# Side-chain replacements in a minibinder against a NifU family protein

A loop arginine stood out at the target site, forming salt bridges with aspartates on separate helices of the starting binder. The target was a SUF system NifU family Fe-S cluster assembly protein from a Deltaproteobacteria bacterium. All structures and binding effects described here were computed, not measured.

Target sequence: MLSTADPLDALYRDVVLEHYRKPRNRKPLNHPSASALVQNPLCGDQVRVEIRLERDRLSEVSVRARGCSITVAAGSVMTELVRGCSAQEVRGLMTALRQIVYGEPAASALDDRLRAFARVAQLPARERCALLPWEGLVQALESDSSAA

Starting minibinder, 94 residues: NPVTFEDAEFLLDDLLKFVVKQVGTESAKKMAKKYAKEFKKLRGASPEEVDRYLSDLERALKKEAKNAEKKIRKDVFFQHLMLRNVLKEANANQ

Predicted complex (target, then binder):
């Protein structure tokens, strides 16, 4: 149940609404190393991810999401969390987010911006929305690794 | 940052689109158009007008989603509660 007294409700509100109002890193990249376009066929949400890799770490990430508030916010949050990450670190963050949105135990030292999505476990039709940008990022990373 | 009327409008639009997509009836589409239009009249409205809008919307949502799968009805219920909290807070901030 959502309430103003619940710290997770406040965190969800502050992260989701803030990143919806001011989505980060939407500008197309000039020289992307790879890109991916992913879509949720059930609701039509669509996310385009572009990345630049430098020494196997994400130097830039751009996300343009069309869809529900959770998809837009998750894409924006992702661009801030994954800067400087290797592909392995990205997969670890995505695994943690998946645990959070499915209501499973997750690693205790998580960034609050991932923990903000804990309320998605109460919204079972929205789990894919939170994960869609991350699916795009992993797809882009896999595309670039085959080209190296 | 305090919540705004525009934050509540975003949540409403997201909820209405979800219902239209998942329920898929002309009745759901008409309900969505009605409540999106009525929402715009709530800027500066009294708390009583906001409460009436939210109560009417809740009944309409329950009606339109009556035959939907349980997970869809649960999603609609929680999104309405979030909208209620955000809209009431935004209204109090005006």
């Amino acid at each position: 149940m959502l309430s103003t007294a619940d710290p997770l409700d406040a965190l969800y509100r502050d992260v989701v609404l803030e990143h919806y109002r001011k989505p980060r890193n939407r500008k197309p990249l000039n020289h992307p190393s790879a890109s991916a376009l992913v879509q949720n066929p059930l609701c039509g949400d669509q996310v385009r991810v572009e990345i630049r890799l430098e020494r196997d770490r994400l130097s830039e990430v751009s996300v343009r999401a069309r869809g529900c508030s959770i998809t837009v916010a998750a894409g924006s949050v992702m661009t801030e969390l994954v800067r400087g990450c290797s592909a392995q670190e990205v997969r670890g963050l995505m695994t943690a987010l998946r645990q959070i949105v499915y209501g499973e135990p997750a690693a205790s030292a998580l960034d609050d911006r991932l923990r903000a999505f804990a309320r998605v476990a109460q919204l079972p039709a929205r789990e894919r929305c939170a994960l869609l940008p991350w699916e795009g990022l992993v797809q882009a990373l896999e595309s670039d690794s085959s080209a190296a | 940052n305090p919540v705004t009327f525009e934050d509540a409008e975003f949540l409403l639009d997201d909820l209405l689109k979800f219902v239209v997509k998942q329920v898929g009836t002309e009745s759901a589409k008409k309900m969505a158009k009605k409540y999106a239009k009525e929402f715009k009249k709530l800027r500066g409205a009294s708390p009583e007008e906001v409460d009436r809008y939210l109560s009417d919307l809740e009944r309409a949502l329950k009606k339109e989603a009556k035959n939907a799968e349980k997970k869809i009805r649960k999603d609609v219920f929680f999104q309405h509660l979030m909208l209620r909290n955000v809209l009431k807070e935004a209204n109090a901030n005006q």

The binder faced the target mainly through helices 1 and 4. Each design was made from, and compared with, the best sequence up to that point, called the baseline.

## 1. D14I/L81R

Binder Asp14, on helix 1, hydrogen-bonded to target Ser69 and formed a salt bridge with Arg126, while Leu81 on helix 4 touched target Met1. Replacing both was expected to hurt. No reliable pose emerged, possibly because isoleucine cannot supply the aspartate's polar bonds, although neither replacement was tested alone.

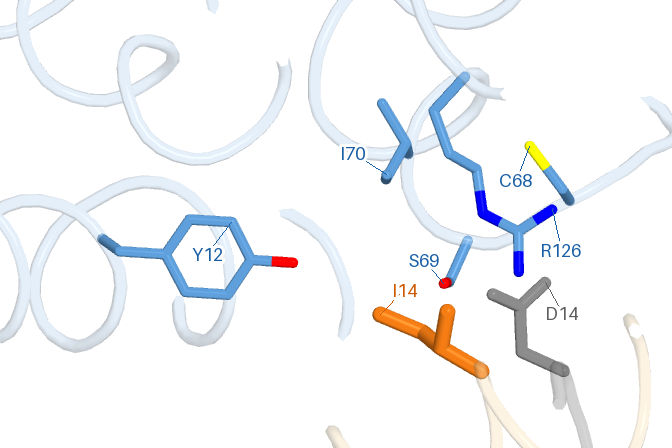
D14I, with the old side chain gray, the new one orange, and target Tyr12, Cys68, Ser69, Ile70 and Arg126 blue. Dashes in these pictures mark polar contacts in a single prediction; the discussion ignores those that don't recur across predictions.

## 2. F10Q/F78W

Phe10 on binder helix 1 lay against target Tyr20 and Ser69, and Phe78 on helix 4 against target Met1, Gln122 and Leu123. The pair was expected to make little difference and was not kept. Gln10 hydrogen-bonded to target Tyr20 and Trp78 to the target backbone at Gln122, gains perhaps offset by binder Asp14 losing its salt bridge.

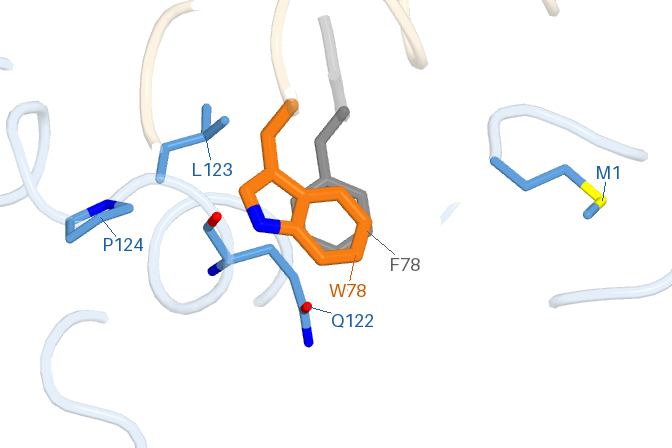
F78W beside target Met1, Gln122, Leu123 and Pro124.

## 3. I72V/V86L

On binder helix 4, Ile72 only grazed target Ala125, and Val86 had no lasting contact. These replacements were expected to help, and the design became the baseline. Val72 made no stable contact, but the longer Leu86 reached target Leu2. That hydrophobic contact may have contributed, though the two effects were not separated.

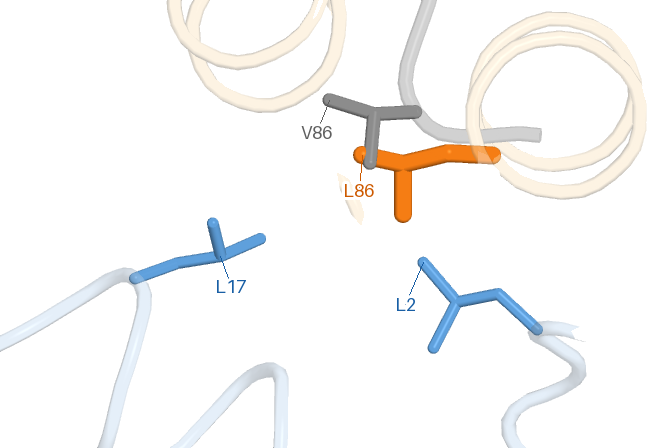
V86L with target Leu2 and Leu17.

## 4. K21N/D75Y

Lys21 on binder helix 1 bonded to the backbone of target Cys43 and paired with Asp45. Asp75 on helix 4 sat against the target loop from Leu123 to Arg126, bonding to its backbone and pairing with the arginine. The change was expected to hurt badly, and the binder could not be placed with confidence. Lost charge pairs or crowding by tyrosine could have been responsible.

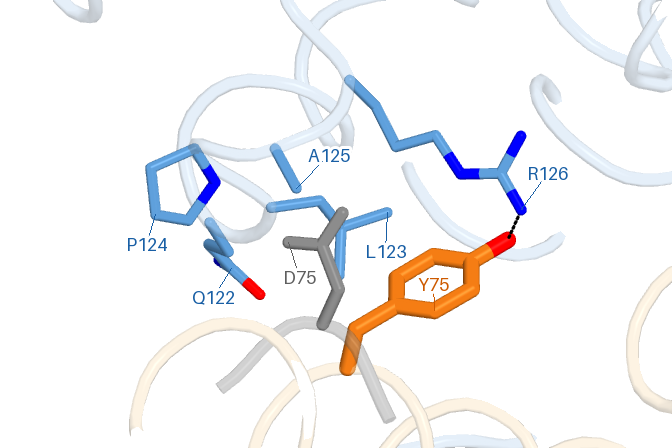
D75Y at the target segment from Gln122 to Arg126.

## 5. P2F/F18N

Pro2, in a binder loop, brushed target Arg13, while Phe18 on helix 1 rested on target Ala125 and Arg126. This design was expected to hurt binding severely and gave no dependable pose. A small, polar asparagine probably could not cover the target loop as the ring had, but P2F may have shared the blame.

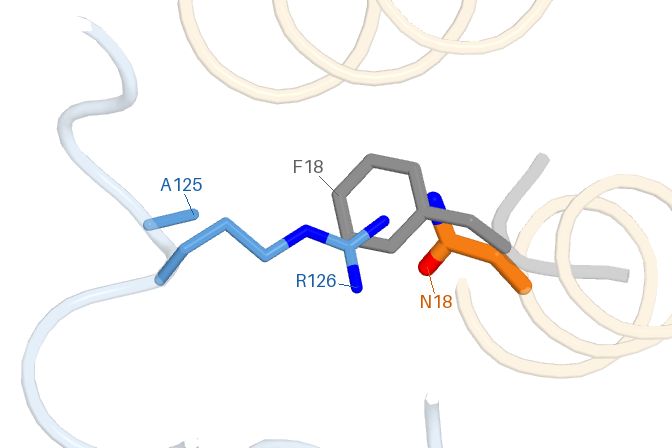
F18N near target Ala125 and Arg126.

## 6. K21R/F78E

Binder Lys21 engaged target Cys43 and Asp45, and binder Phe78 touched target Gln122. No appreciable change was expected, so the baseline stood. Arg21 only skimmed target Cys43 and Cys68, whereas Glu78 paired with target Arg119 and touched Leu123. Binder Met82 also reached Arg119, so gains on helix 4 may have balanced losses on helix 1.

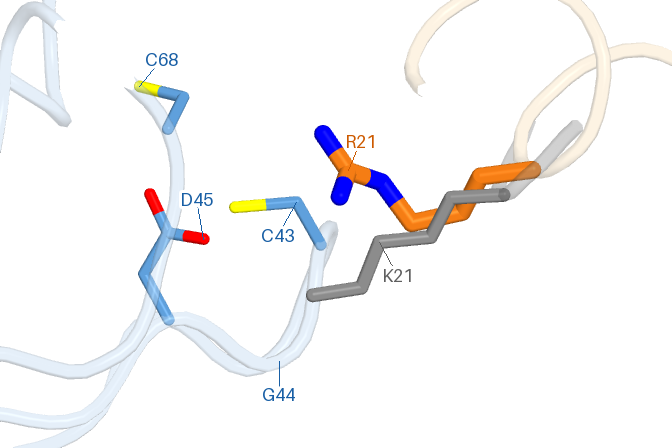
K21R among target Cys43, Gly44, Asp45 and Cys68.

## 7. D7H/D75F

Asp7 on binder helix 1 formed a salt bridge with target Arg21, and binder Asp75 held the target loop around Arg126. Together the replacements were expected to hurt greatly. No trustworthy pose was found. As with tyrosine, a ring at position 75 may have been too bulky, though losing Asp7 could also have mattered.

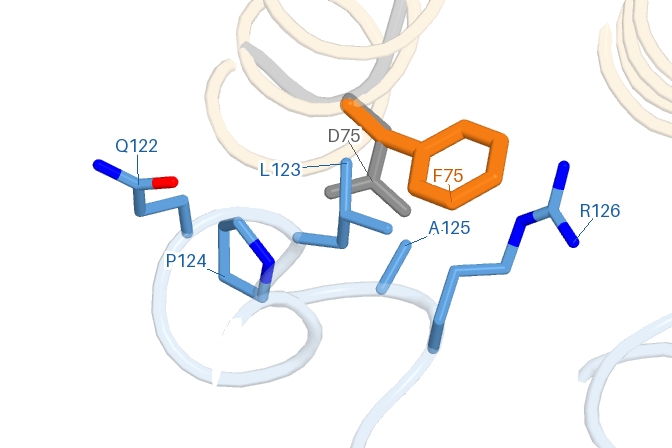
D75F laid onto the earlier design's pose, with target Gln122 through Arg126.

## 8. F10Q/F78V

In the baseline, binder Phe10 contacted target Tyr20 and Arg21, and binder Phe78 met target Gln122. Removing both rings was expected neither to help nor to hurt, and the design was set aside. Gln10 again bonded to target Tyr20, and Val78 touched target Gln122 and Leu123. The pose shifted, bringing binder Leu86 and Glu89 to target Arg13, which may have compensated for losses that included binder Lys21's salt bridge.

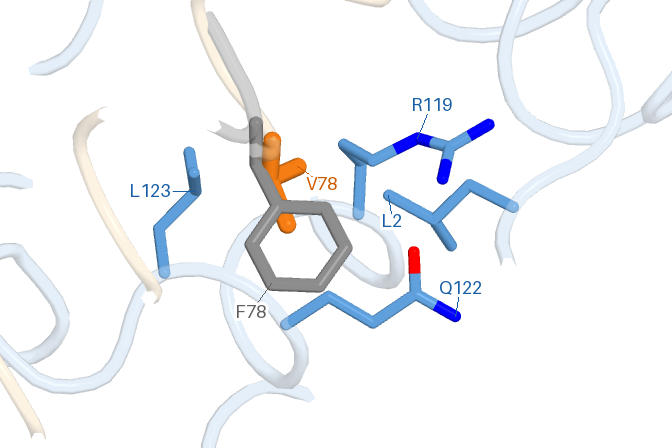
F78V with target Leu2, Arg119, Gln122 and Leu123.

## 9. D75T

Binder Asp75 hydrogen-bonded to the backbone of target Ala125 and Arg126 and paired with the arginine's charge. Threonine was expected to help substantially, and it entered the baseline.

Thr75 gave up the salt bridge but kept the bond to target Ala125 and nestled against Leu123, Ala125 and Arg126. Elsewhere, binder Gln79 gained contact with target Arg126, and binder Leu11 with target Leu17. Threonine likely suited this close approach because it is small, can hydrogen-bond and costs less to bury than a carboxylate.

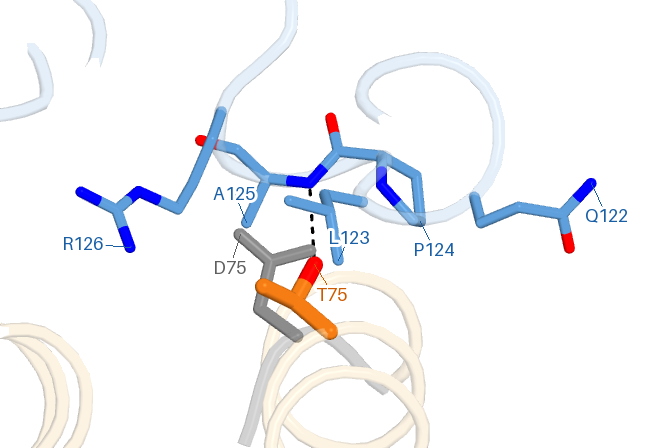
D75T against target Gln122 through Arg126.

## 10. F78L/E89N

Binder Phe78 touched target Gln122, and Glu89, farther along helix 4, hydrogen-bonded to target Thr4. The combination was expected to hurt considerably. Leu78 made only glancing contact with target Gln122 and Leu123, as did Asn89 with target Ser3 and Thr4. Binder Leu11, Thr75 and Asn85 also lost packing, suggesting a general loosening that could not be assigned to either replacement.

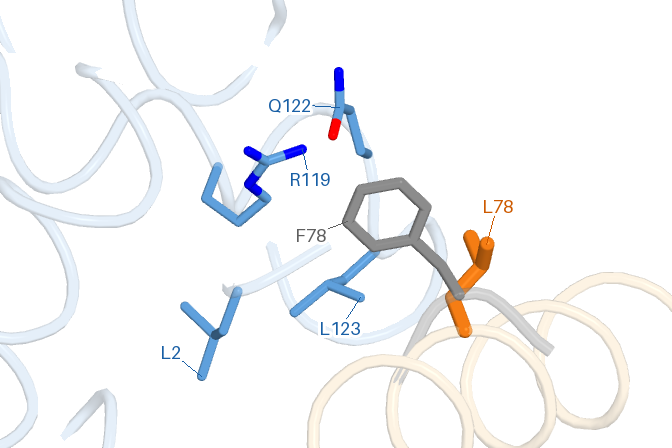
F78L near target Leu2, Arg119, Gln122 and Leu123.

## 11. L11F/R59K

Leu11 on binder helix 1 leaned on target Leu17, while Arg59 on helix 3 had no persistent target contact. The pair was expected to help and was carried forward.

Phe11 spanned target Arg13 and Leu17. Binder Asp7 gained contact with target Leu17, and binder Phe10 with both Val16 and Leu17, although some contacts to target Arg13, Arg21 and Ser69 were lost. Because Lys59 stayed out of the interface, fuller packing on the target helix was the likelier cause, though L11F was not isolated.

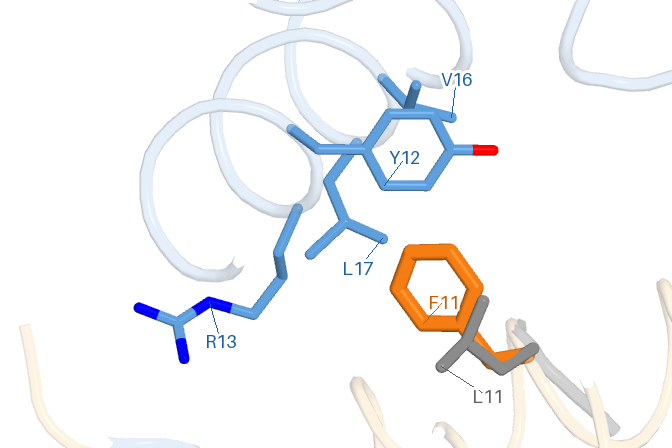
L11F facing target Tyr12, Arg13, Val16 and Leu17.

## 12. F78E

Binder Phe78 now lay among target Leu2, Arg119, Gln122 and Leu123. Glutamate here was expected to hurt. It formed a salt bridge with target Arg119 and still touched Gln122 and Leu123, but no longer reached Leu2. Binder Phe10 also traded target Val16, Leu17 and Ser69 for Arg21. The ring was more fully engaged than in the baseline for design 6, which may have made it costlier to remove.

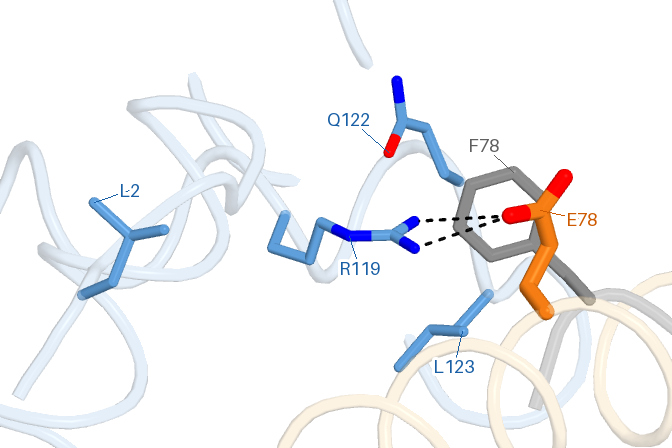
F78E with target Leu2, Arg119, Gln122 and Leu123.

## 13. F78E/N91L

The same replacement of binder Phe78, beside target Leu2 and Arg119, was joined by one at Asn91, a helix 4 residue without regular target contact. This too was expected to hurt. Glu78 again paired with target Arg119, Leu91 found no partner, and binder Phe10 and Phe11 lost contacts on the target helix. New polar bonds from binder Asp14 and Glu89 apparently did not repay the lost packing.

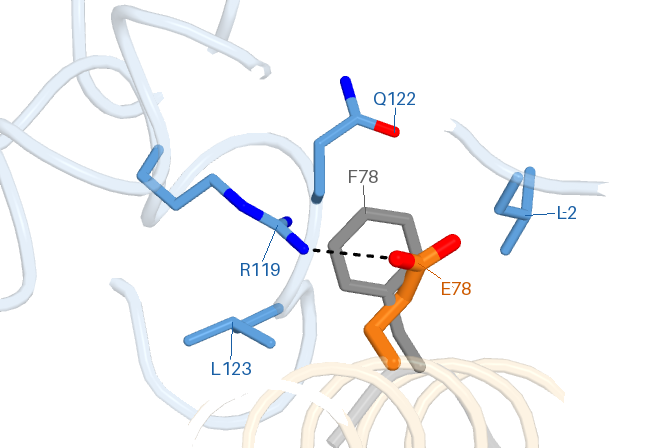
F78E in design 13, beside target Leu2, Arg119, Gln122 and Leu123.

## 14. F18S

Binder Phe18 covered target Ala125 and Arg126. Serine in its place was expected to hurt severely, and no credible pose remained. In line with design 5, this single replacement suggested that the target loop needed a broad nonpolar surface against its alanine and arginine.

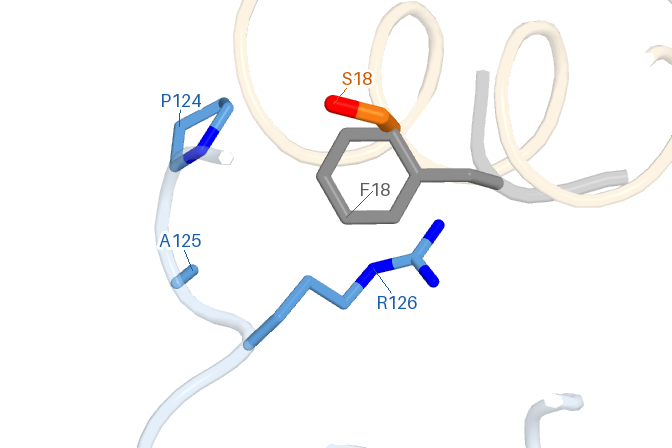
F18S by target Pro124, Ala125 and Arg126.

## 15. T75I

Binder Thr75 fitted against target Leu123, Ala125 and Arg126 and bonded to the Ala125 backbone. Isoleucine was expected to hurt greatly, leaving the binder's placement uncertain. It branches like threonine but is larger and lacks the hydroxyl. Since only aspartate and threonine gave reliable poses, this position probably required both small size and hydrogen bonding.

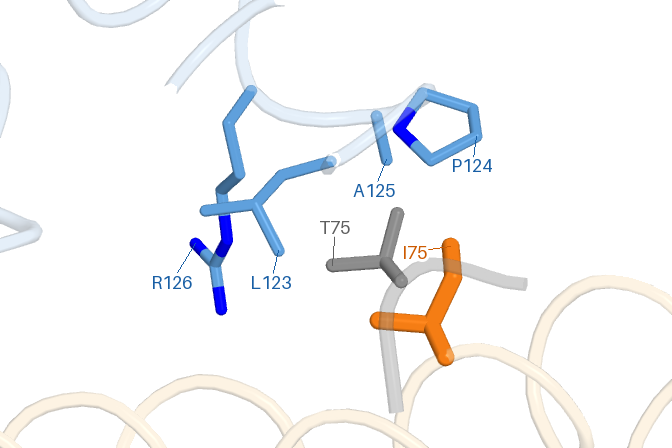
T75I at target Leu123, Pro124, Ala125 and Arg126.

## 16. L86T

Binder Leu86 by now lay only lightly against target Thr4 and Arg13. Threonine was expected to leave binding about the same and was not adopted. It made no consistent contact, and binder Phe10 and Phe11 lost some packing. Position 86 appeared to have become peripheral.

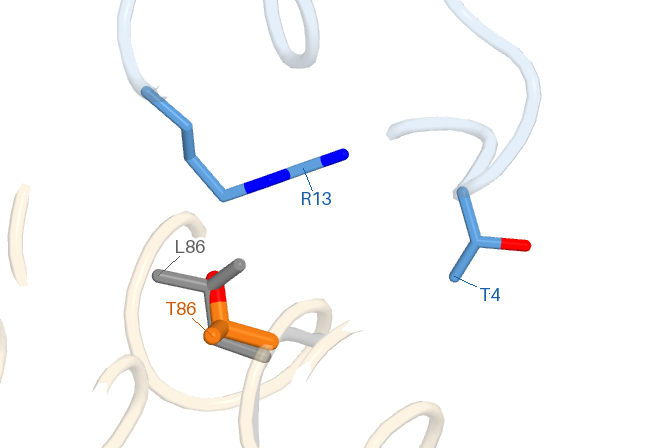
L86T near target Thr4 and Arg13.

## The final design and what the target wants

Design 11 was the best overall. It carried L11F/R59K/I72V/D75T/V86L, which together were expected to help greatly relative to the start, and its interface was predicted with confidence.

Final sequence: NPVTFEDAEFFLDDLLKFVVKQVGTESAKKMAKKYAKEFKKLRGASPEEVDRYLSDLEKALKKEAKNAEKKVRKTVFFQHLMLRNLLKEANANQ

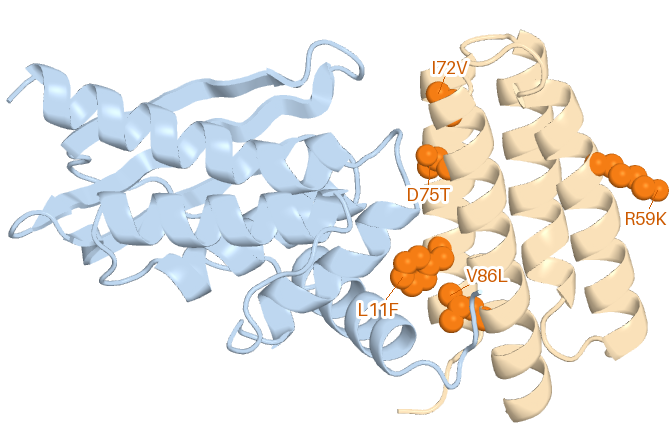
The final complex, with the target pale blue, the binder pale orange and side chains that differ from the start as orange spheres.

The predictions favored a binder that enclosed the target's Leu123–Arg126 loop, with a large nonpolar ring at binder position 18 and a small hydrogen-bonding residue at 75, where threonine outperformed aspartate. They also favored the design with Phe11 against target Arg13 and Leu17. In that setting, phenylalanine at 78 was preferred to glutamate, although earlier paired replacements had tolerated varied side chains there.

Polar contacts completed the modelled interface: binder Asp7 with target Arg21, Asp14 with Ser69 and Arg126, Lys21 with Cys43 and Asp45, and Glu89 with Thr4. These residues were replaced only in pairs, so their individual worth remained uncertain. Binder positions 10 and 86 appeared more forgiving. The predictions argued most strongly against bulky side chains at 75 and small polar ones at 18.